# Mutations in a minibinder against a Rap1a immunity protein domain

The target is a Rap1a immunity protein domain-containing protein from Alphaproteobacteria: MMKRLFFFALLFLSLPKQDVFAFEDRRTVELMLVGCRFQAQRPAPVRDAEWSQSFECRDALRTIVADGRRQPKFLSSCVPDSVTEHEIARAVVQILERNPERFKERFDIRATTALHEAWPCP

The starting binder is a helical miniprotein of 66 residues: MTNHEVFEDFVDKLANAPLSQVKEVRQEELQKLKENYPDLYAQMIAKFGPYLVDDDAKELKEEAEQ

The two are predicted to dock like this:
């Protein structure tokens, strides 16, 4: 973790595309959907590893939901306080699974677009 | 109920709580597990503690480390 390597990476990332909020997680849709299916109870987790994967999805979605109102209008999401974490995972899984050709893309960005589709801000 | 069923019930209660109530339900249900199923509680914390413990305590630890 040398400063010079991070400076070069930050320089390439500092292009004027900073109008979206806080996409720093590199995990792919394909990787995260394993846990998100468990969080959506498709199927419900049984083994410890499945529970851990489910919790990883739950925590990732919590962050993305919390950031939802701070996204620009074309990405913003407004999940009502009455919605449950199971419902959030179910919606995200259903939407993302429609496009398996995009499973190599980043989960944080794609889940943000799924939340925008499911619960757009007025 | 088996330990497996008690754990599943705990997680389901949190995941089925409205977002506005999740912290309160988590605190209440963790306390019930600690009191009524102390061995299960210890196992759950050992396996899944970072996912189950109070976010406020985790946040305070992170602030102290900065």
């Amino acid at each position: 973790m040398m400063k010079r390597l991070f400076f070069f990476a930050l320089l390439f990332l500092s292009l004027p595309k900073q109008d979206v909020f806080a996409f720093e997680d590199r995990r792919t849709v394909e990787l995260m959907l394993v846990g998100c299916r468990f969080q959506a109870q498709r199927p419900a987790p049984v083994r410890d590893a499945e529970w851990s994967q489910s919790f990883e999805c739950r925590d990732a979605l919590r962050t993305i939901v919390a950031d939802g109102r701070r996204q620009p209008k074309f990405l913003s999401s407004c999940v009502p306080d009455s919605v449950t974490e199971h419902e959030i995972a179910r919606a995200v899984v259903q939407i993302l699974e429609r496009n398996p050709e995009r499973f190599k893309e980043r989960f944080d960005i794609r889940a943000t677009t799924a939340l925008h589709e499911a619960w757009p801000c007025p | 109920m088996t330990n497996h069923e008690v754990f599943e019930d705990f997680v389901d209660k949190l995941a089925n709580a409205p977002l506005s109530q999740v912290k309160e339900v988590r605190q209440e249900e963790l306390q019930k597990l600690k009191e009524n199923y102390p061995d299960l509680y210890a196992q759950m914390i050992a396996k899944f503690g970072p996912y189950l413990v109070d976010d406020d305590a985790k946040e305070l630890k992170e602030e102290a480390e900065q």

The site has two main parts. Target W51 and F55 form an aromatic surface, met by binder F7, V11 and F48, with binder K47 and Y51 reaching target D48 and E56 nearby. Target D81 to H86 runs from a loop into a helix and makes backbone hydrogen bonds with binder A15, L19 and S20.

All structures and binding effects here are computed, and none has been tested by experiment. Each variant is compared with its parent, the best design up to that point.

Variant 1. L52I changes a leucine in binder helix 3 that just grazes target F55. Predicted affinity decreases, and the parent stays. The isoleucine has no consistent contact with the target, perhaps because branching nearer the backbone makes it a poorer fit beside the ring.

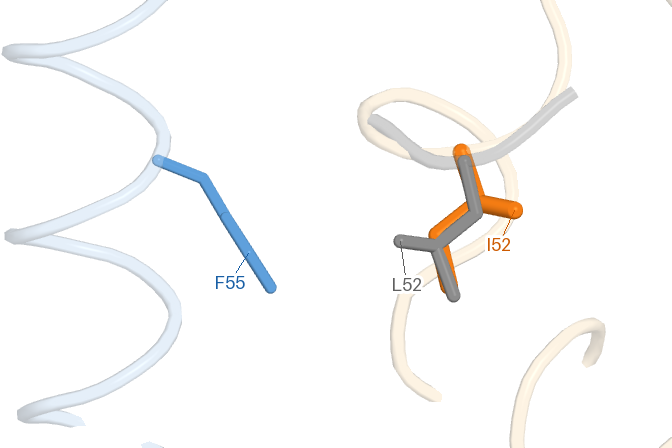
L52I beside target F55, with the old side chain in gray, the new one in orange and the target in blue. Dashes in these pictures mark polar contacts in a single prediction; a bond that most other predictions lack is treated as absent in the text.

Variant 2. V22R replaces a valine in binder helix 2 that lightly touches target R62. Predicted affinity decreases sharply, so valine stays. The binder cannot be placed reliably, leaving its new contacts unknown. A long, positive side chain next to a target arginine could bring both crowding and repulsion.

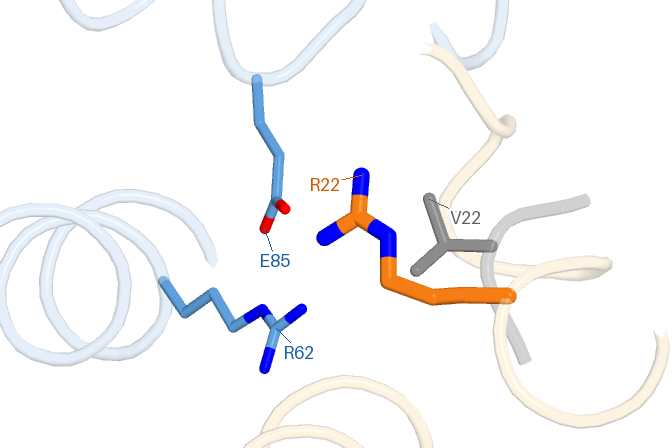
V22R laid onto the parent's pose, with target R62 and E85.

Variant 3. V11L enlarges a residue of binder helix 1 that rests against target W51 and F55. The result is a large decrease in predicted affinity, and the mutation is dropped. Leucine still meets both rings, but binder F7 loses target F55, suggesting that the extra bulk displaces a neighbor.

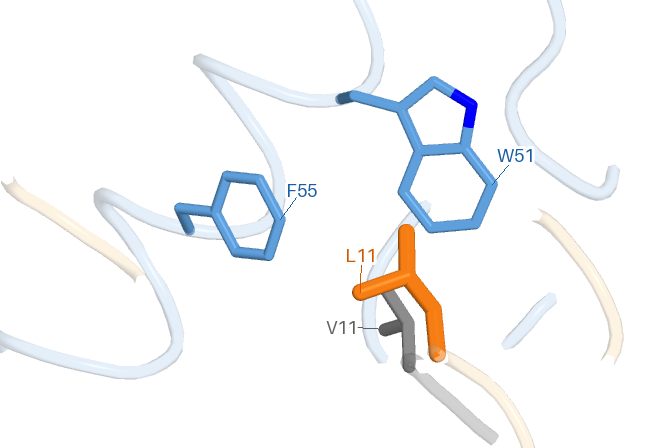
V11L against target W51 and F55.

Variant 4. H4I substitutes a histidine near the binder's N terminus that brushes target V46. Predicted affinity decreases greatly, and histidine is kept. Isoleucine finds no lasting contact, despite the hydrophobic valine nearby. Losing so faint a contact does not explain the size of the effect.

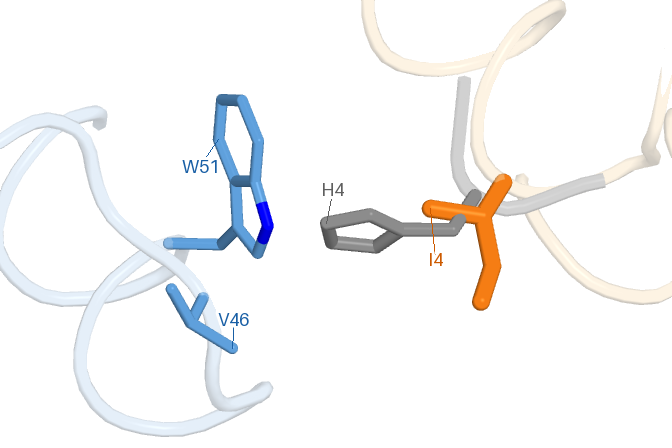
H4I near target V46 and W51.

Variant 5. L19T alters a binder loop residue that lies against target D81 and I88 and makes backbone hydrogen bonds with target D81 and V83. A steep decrease in predicted affinity leaves the parent in place. No dependable pose emerges. Threonine is shorter and more polar, and probably cannot supply the packing that supports this backbone pairing.

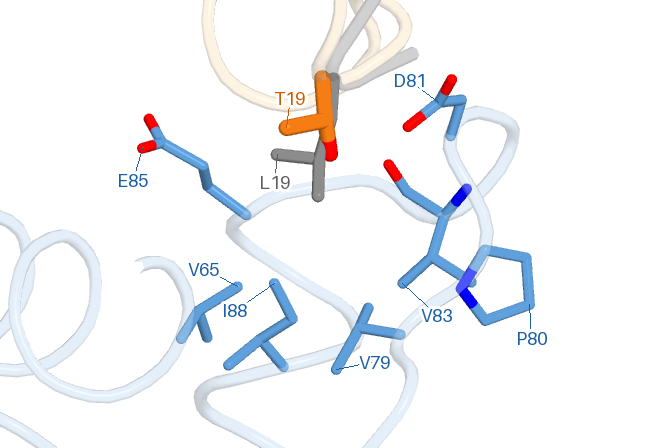
L19T superposed on the parent's pose, among target residues including D81, V83, E85 and I88.

Variant 6. A15G removes a methyl group from binder helix 1, where alanine leans on target H86 and bonds to the backbone of target E85 and H86. Predicted affinity increases, and this variant becomes the parent. Glycine gives up the packing but keeps those bonds, and its backbone gains a hydrogen bond to target T84. Its small size or flexibility may let the chains settle closer together.

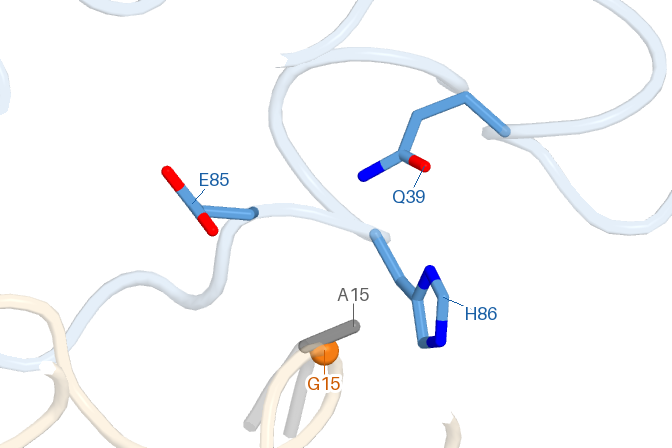
A15G with target Q39, E85 and H86.

Variant 7. P18I, made on the A15G parent, replaces the binder loop proline that sits against target S82. Predicted affinity decreases markedly, so proline remains. The binding pose becomes uncertain. Proline restricts backbone rotation, and may hold binder L19 and S20 in the shape needed for their hydrogen bonds.

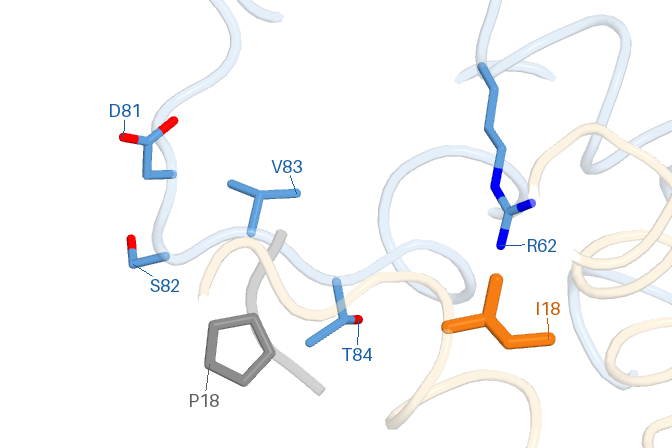
P18I overlaid on the parent's pose, with target R62 and D81 through T84.

Variant 8. V11L is now combined with A15G, replacing the valine that contacts target W51 and F55. Predicted affinity decreases, and the parent is retained. As before, leucine reaches both rings while binder F7 loses target F55. Seeing this on both parents supports the idea that valine leaves room for its neighbor.

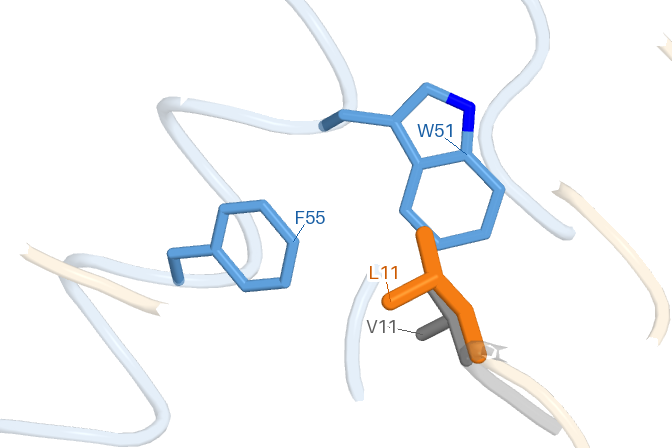
V11L alongside target W51 and F55.

Variant 9. N16S shortens a polar residue in binder helix 1 that makes glancing contact with target T84 and H86. Predicted affinity increases, and N16S joins A15G in the parent. Serine's own contacts are just as faint, but binder D12 gains a hydrogen bond to target H86, and binder L19 now rests on target E85. The benefit may therefore be indirect, with the smaller residue letting its neighbors seat better.

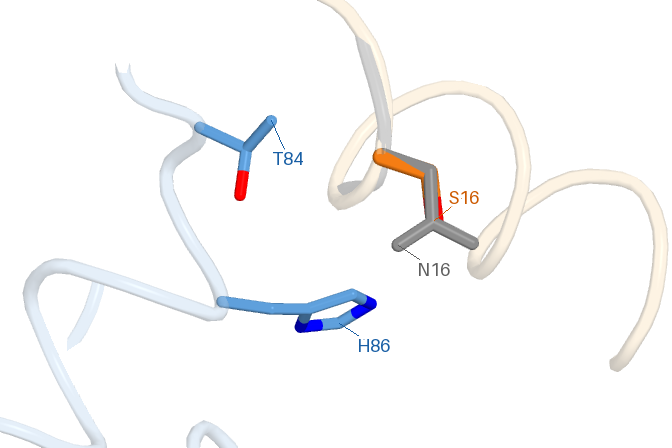
N16S next to target T84 and H86.

Variant 10. L19F puts an aromatic ring where leucine nestles against target D81, E85 and I88. There is a large decrease in predicted affinity, and leucine stays. The modeled placement is too uncertain to assign contacts. Taken with L19T, this suggests a recess that needs leucine's size and shape as well as its hydrophobicity.

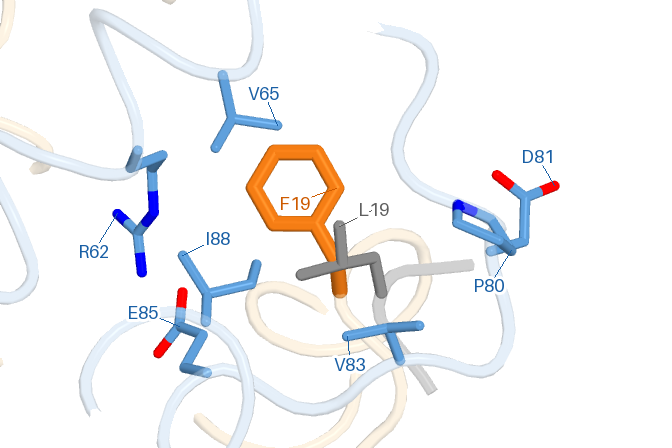
L19F among target residues including V65, D81, V83, E85 and I88.

Variant 11. G15K adds a long, charged side chain where the glycine backbone bonds to target T84, E85 and H86. Predicted affinity decreases, so glycine is kept. Lysine retains the bonds to target E85 and H86, lies against that histidine, and bonds to the backbone of target F38, Q39 and Q41. Binder D12 and S16 also gain polar contacts with target R42, and binder V11 meets target A44. However, the bond to target T84 disappears, binder D12 loses its bonds to target Q41 and H86, and binder K47 packs less closely with target D48. The rearrangement apparently costs more than the new contacts repay.

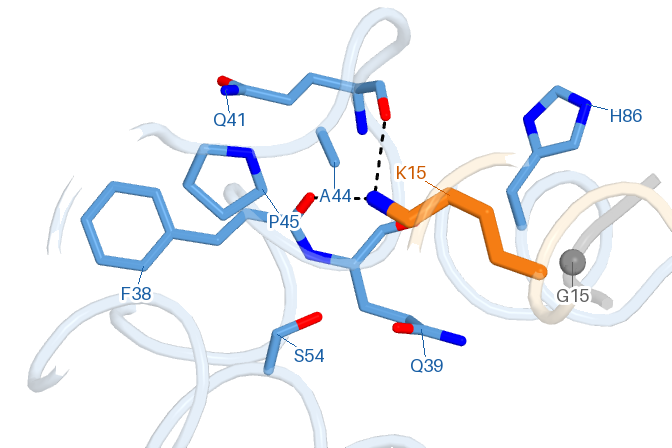
G15K with target residues including F38, Q39, Q41 and H86.

Variant 12. L52I is tried on the current parent, where the leucine sits against target F55. Predicted affinity is essentially unchanged, and the mutation is not adopted. Isoleucine again makes no consistent contact. The contacts do not explain why this is tolerated here but not in the starting design.

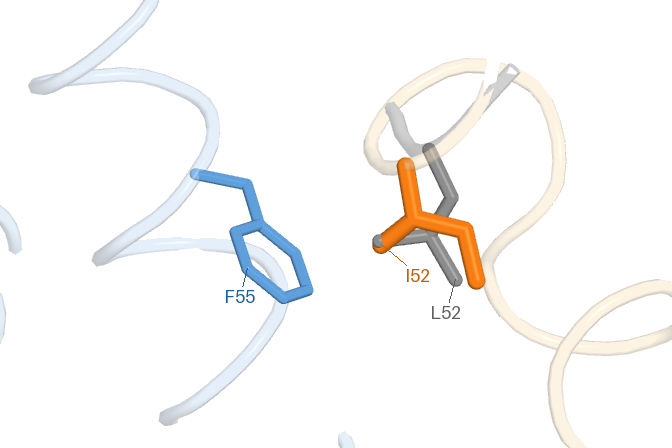
L52I next to target F55.

Variant 13. P18Y puts tyrosine in place of the binder proline touching target S82. Predicted affinity decreases steeply, and the parent stands. No reliable pose is found. Since an aliphatic and an aromatic replacement fare alike, the likely cause is the loss of proline's backbone constraint, although added bulk could also matter.

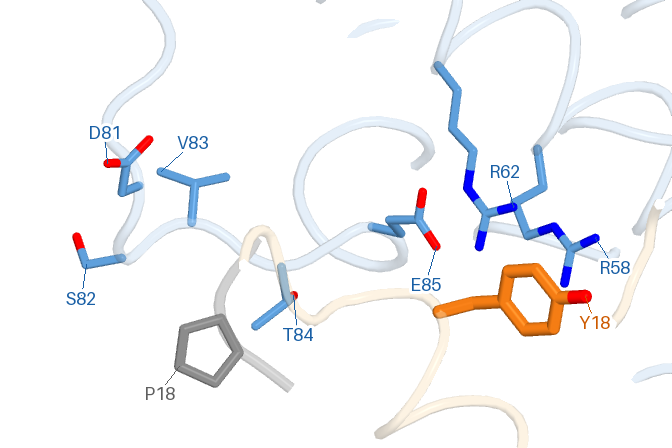
P18Y laid onto the parent's pose, with target R58, R62 and D81 through E85.

Variant 14. D55S removes a charge from binder helix 4, where aspartate forms a salt bridge with target R62 and lies near target D59. Predicted affinity holds about level, and aspartate stays. Serine only skims target R62. Losing the attraction may be offset by relieving the repulsion between the acidic side chains.

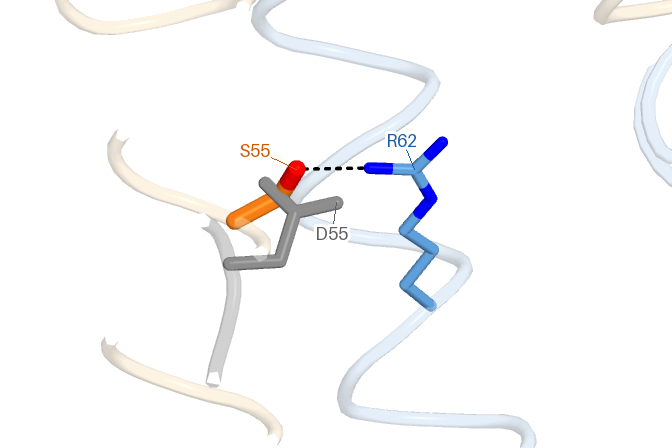
D55S beside target R62.

Variant 15. H4D introduces an acid where the parent's histidine rests on target V46. Little changes in predicted affinity, and the parent is kept. Aspartate has no stable target contact, and binder L19 loses its packing with target E85, so neither interaction seems essential. The earlier H4I penalty may reflect isoleucine itself or the different parent.

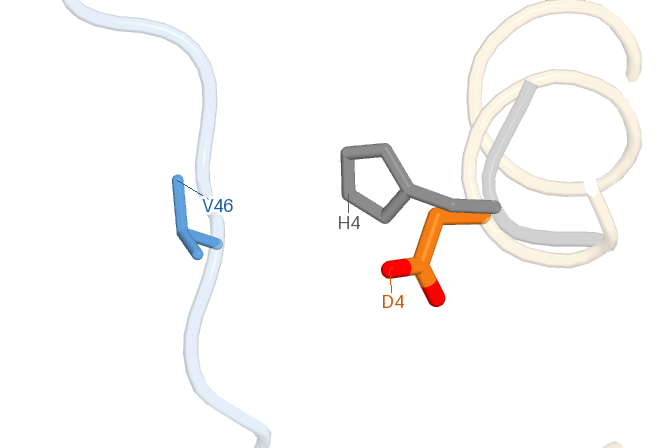
H4D near target V46.

Variant 16. D55L places a hydrophobic residue at the binder aspartate close to target D59 and R62. Predicted affinity stays about the same, and the mutation is set aside. Leucine makes no persistent contact, and binder L19 again loses its packing with target E85. As with serine, the charge interactions removed appear to have little net value.

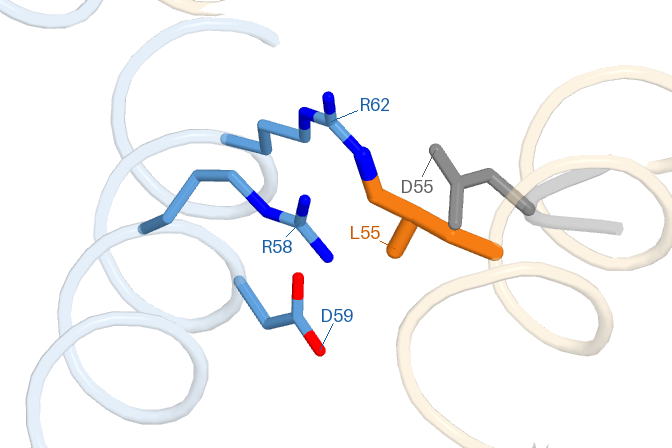
D55L with target R58, D59 and R62.

Variant 17. V22P replaces the valine in binder helix 2 that grazes target R62 and E85. Predicted affinity decreases strongly, and valine remains. The pose is too uncertain to interpret. Proline lacks an amide hydrogen and constrains the backbone, so it may distort this helix or the binding loop just before it.

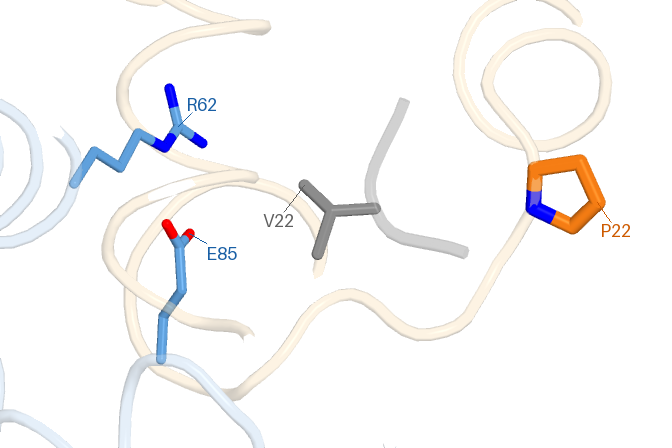
V22P superposed on the parent's pose, with target R62 and E85.

The best design carries A15G and N16S, with predicted affinity increased over the start: MTNHEVFEDFVDKLGSAPLSQVKEVRQEELQKLKENYPDLYAQMIAKFGPYLVDDDAKELKEEAEQ

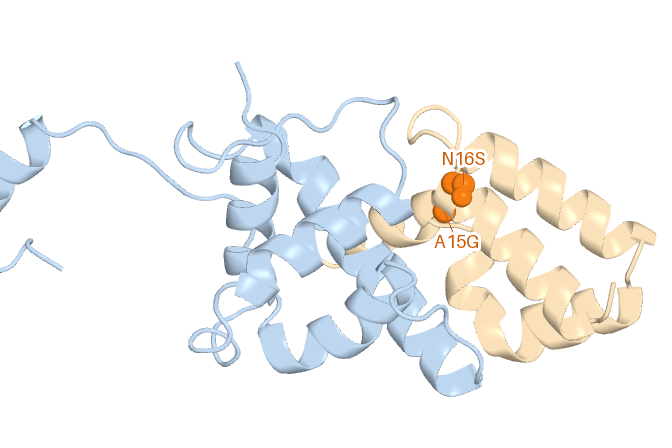
The final complex, with the target in pale blue, the binder in pale orange and the side chains that differ from the start as orange spheres.

The predictions favor a binder that pairs its backbone closely with target D81 through H86. That means small residues at binder positions 15 and 16, glycine and serine among those tried, followed by a loop with P18 and L19. Binder position 19 appears to need a medium aliphatic side chain, since both threonine and phenylalanine fare badly. Nearby, binder V22 is much preferred to arginine or proline despite its light contact.

On target W51 and F55, the models favor a compact valine at binder position 11, leaving room for binder F7. Binder F48 and Y51 complete the aromatic packing, and binder D12 and K47 supply polar contacts, though none of these neighbors is tested by mutation. Binder position 55 tolerates serine or leucine, and position 4 tolerates aspartate, whereas isoleucine there is costly in the starting design. Above all, the predictions argue against disturbing the loop or adding bulk at binder positions 11 and 15, even when a larger side chain makes new contacts.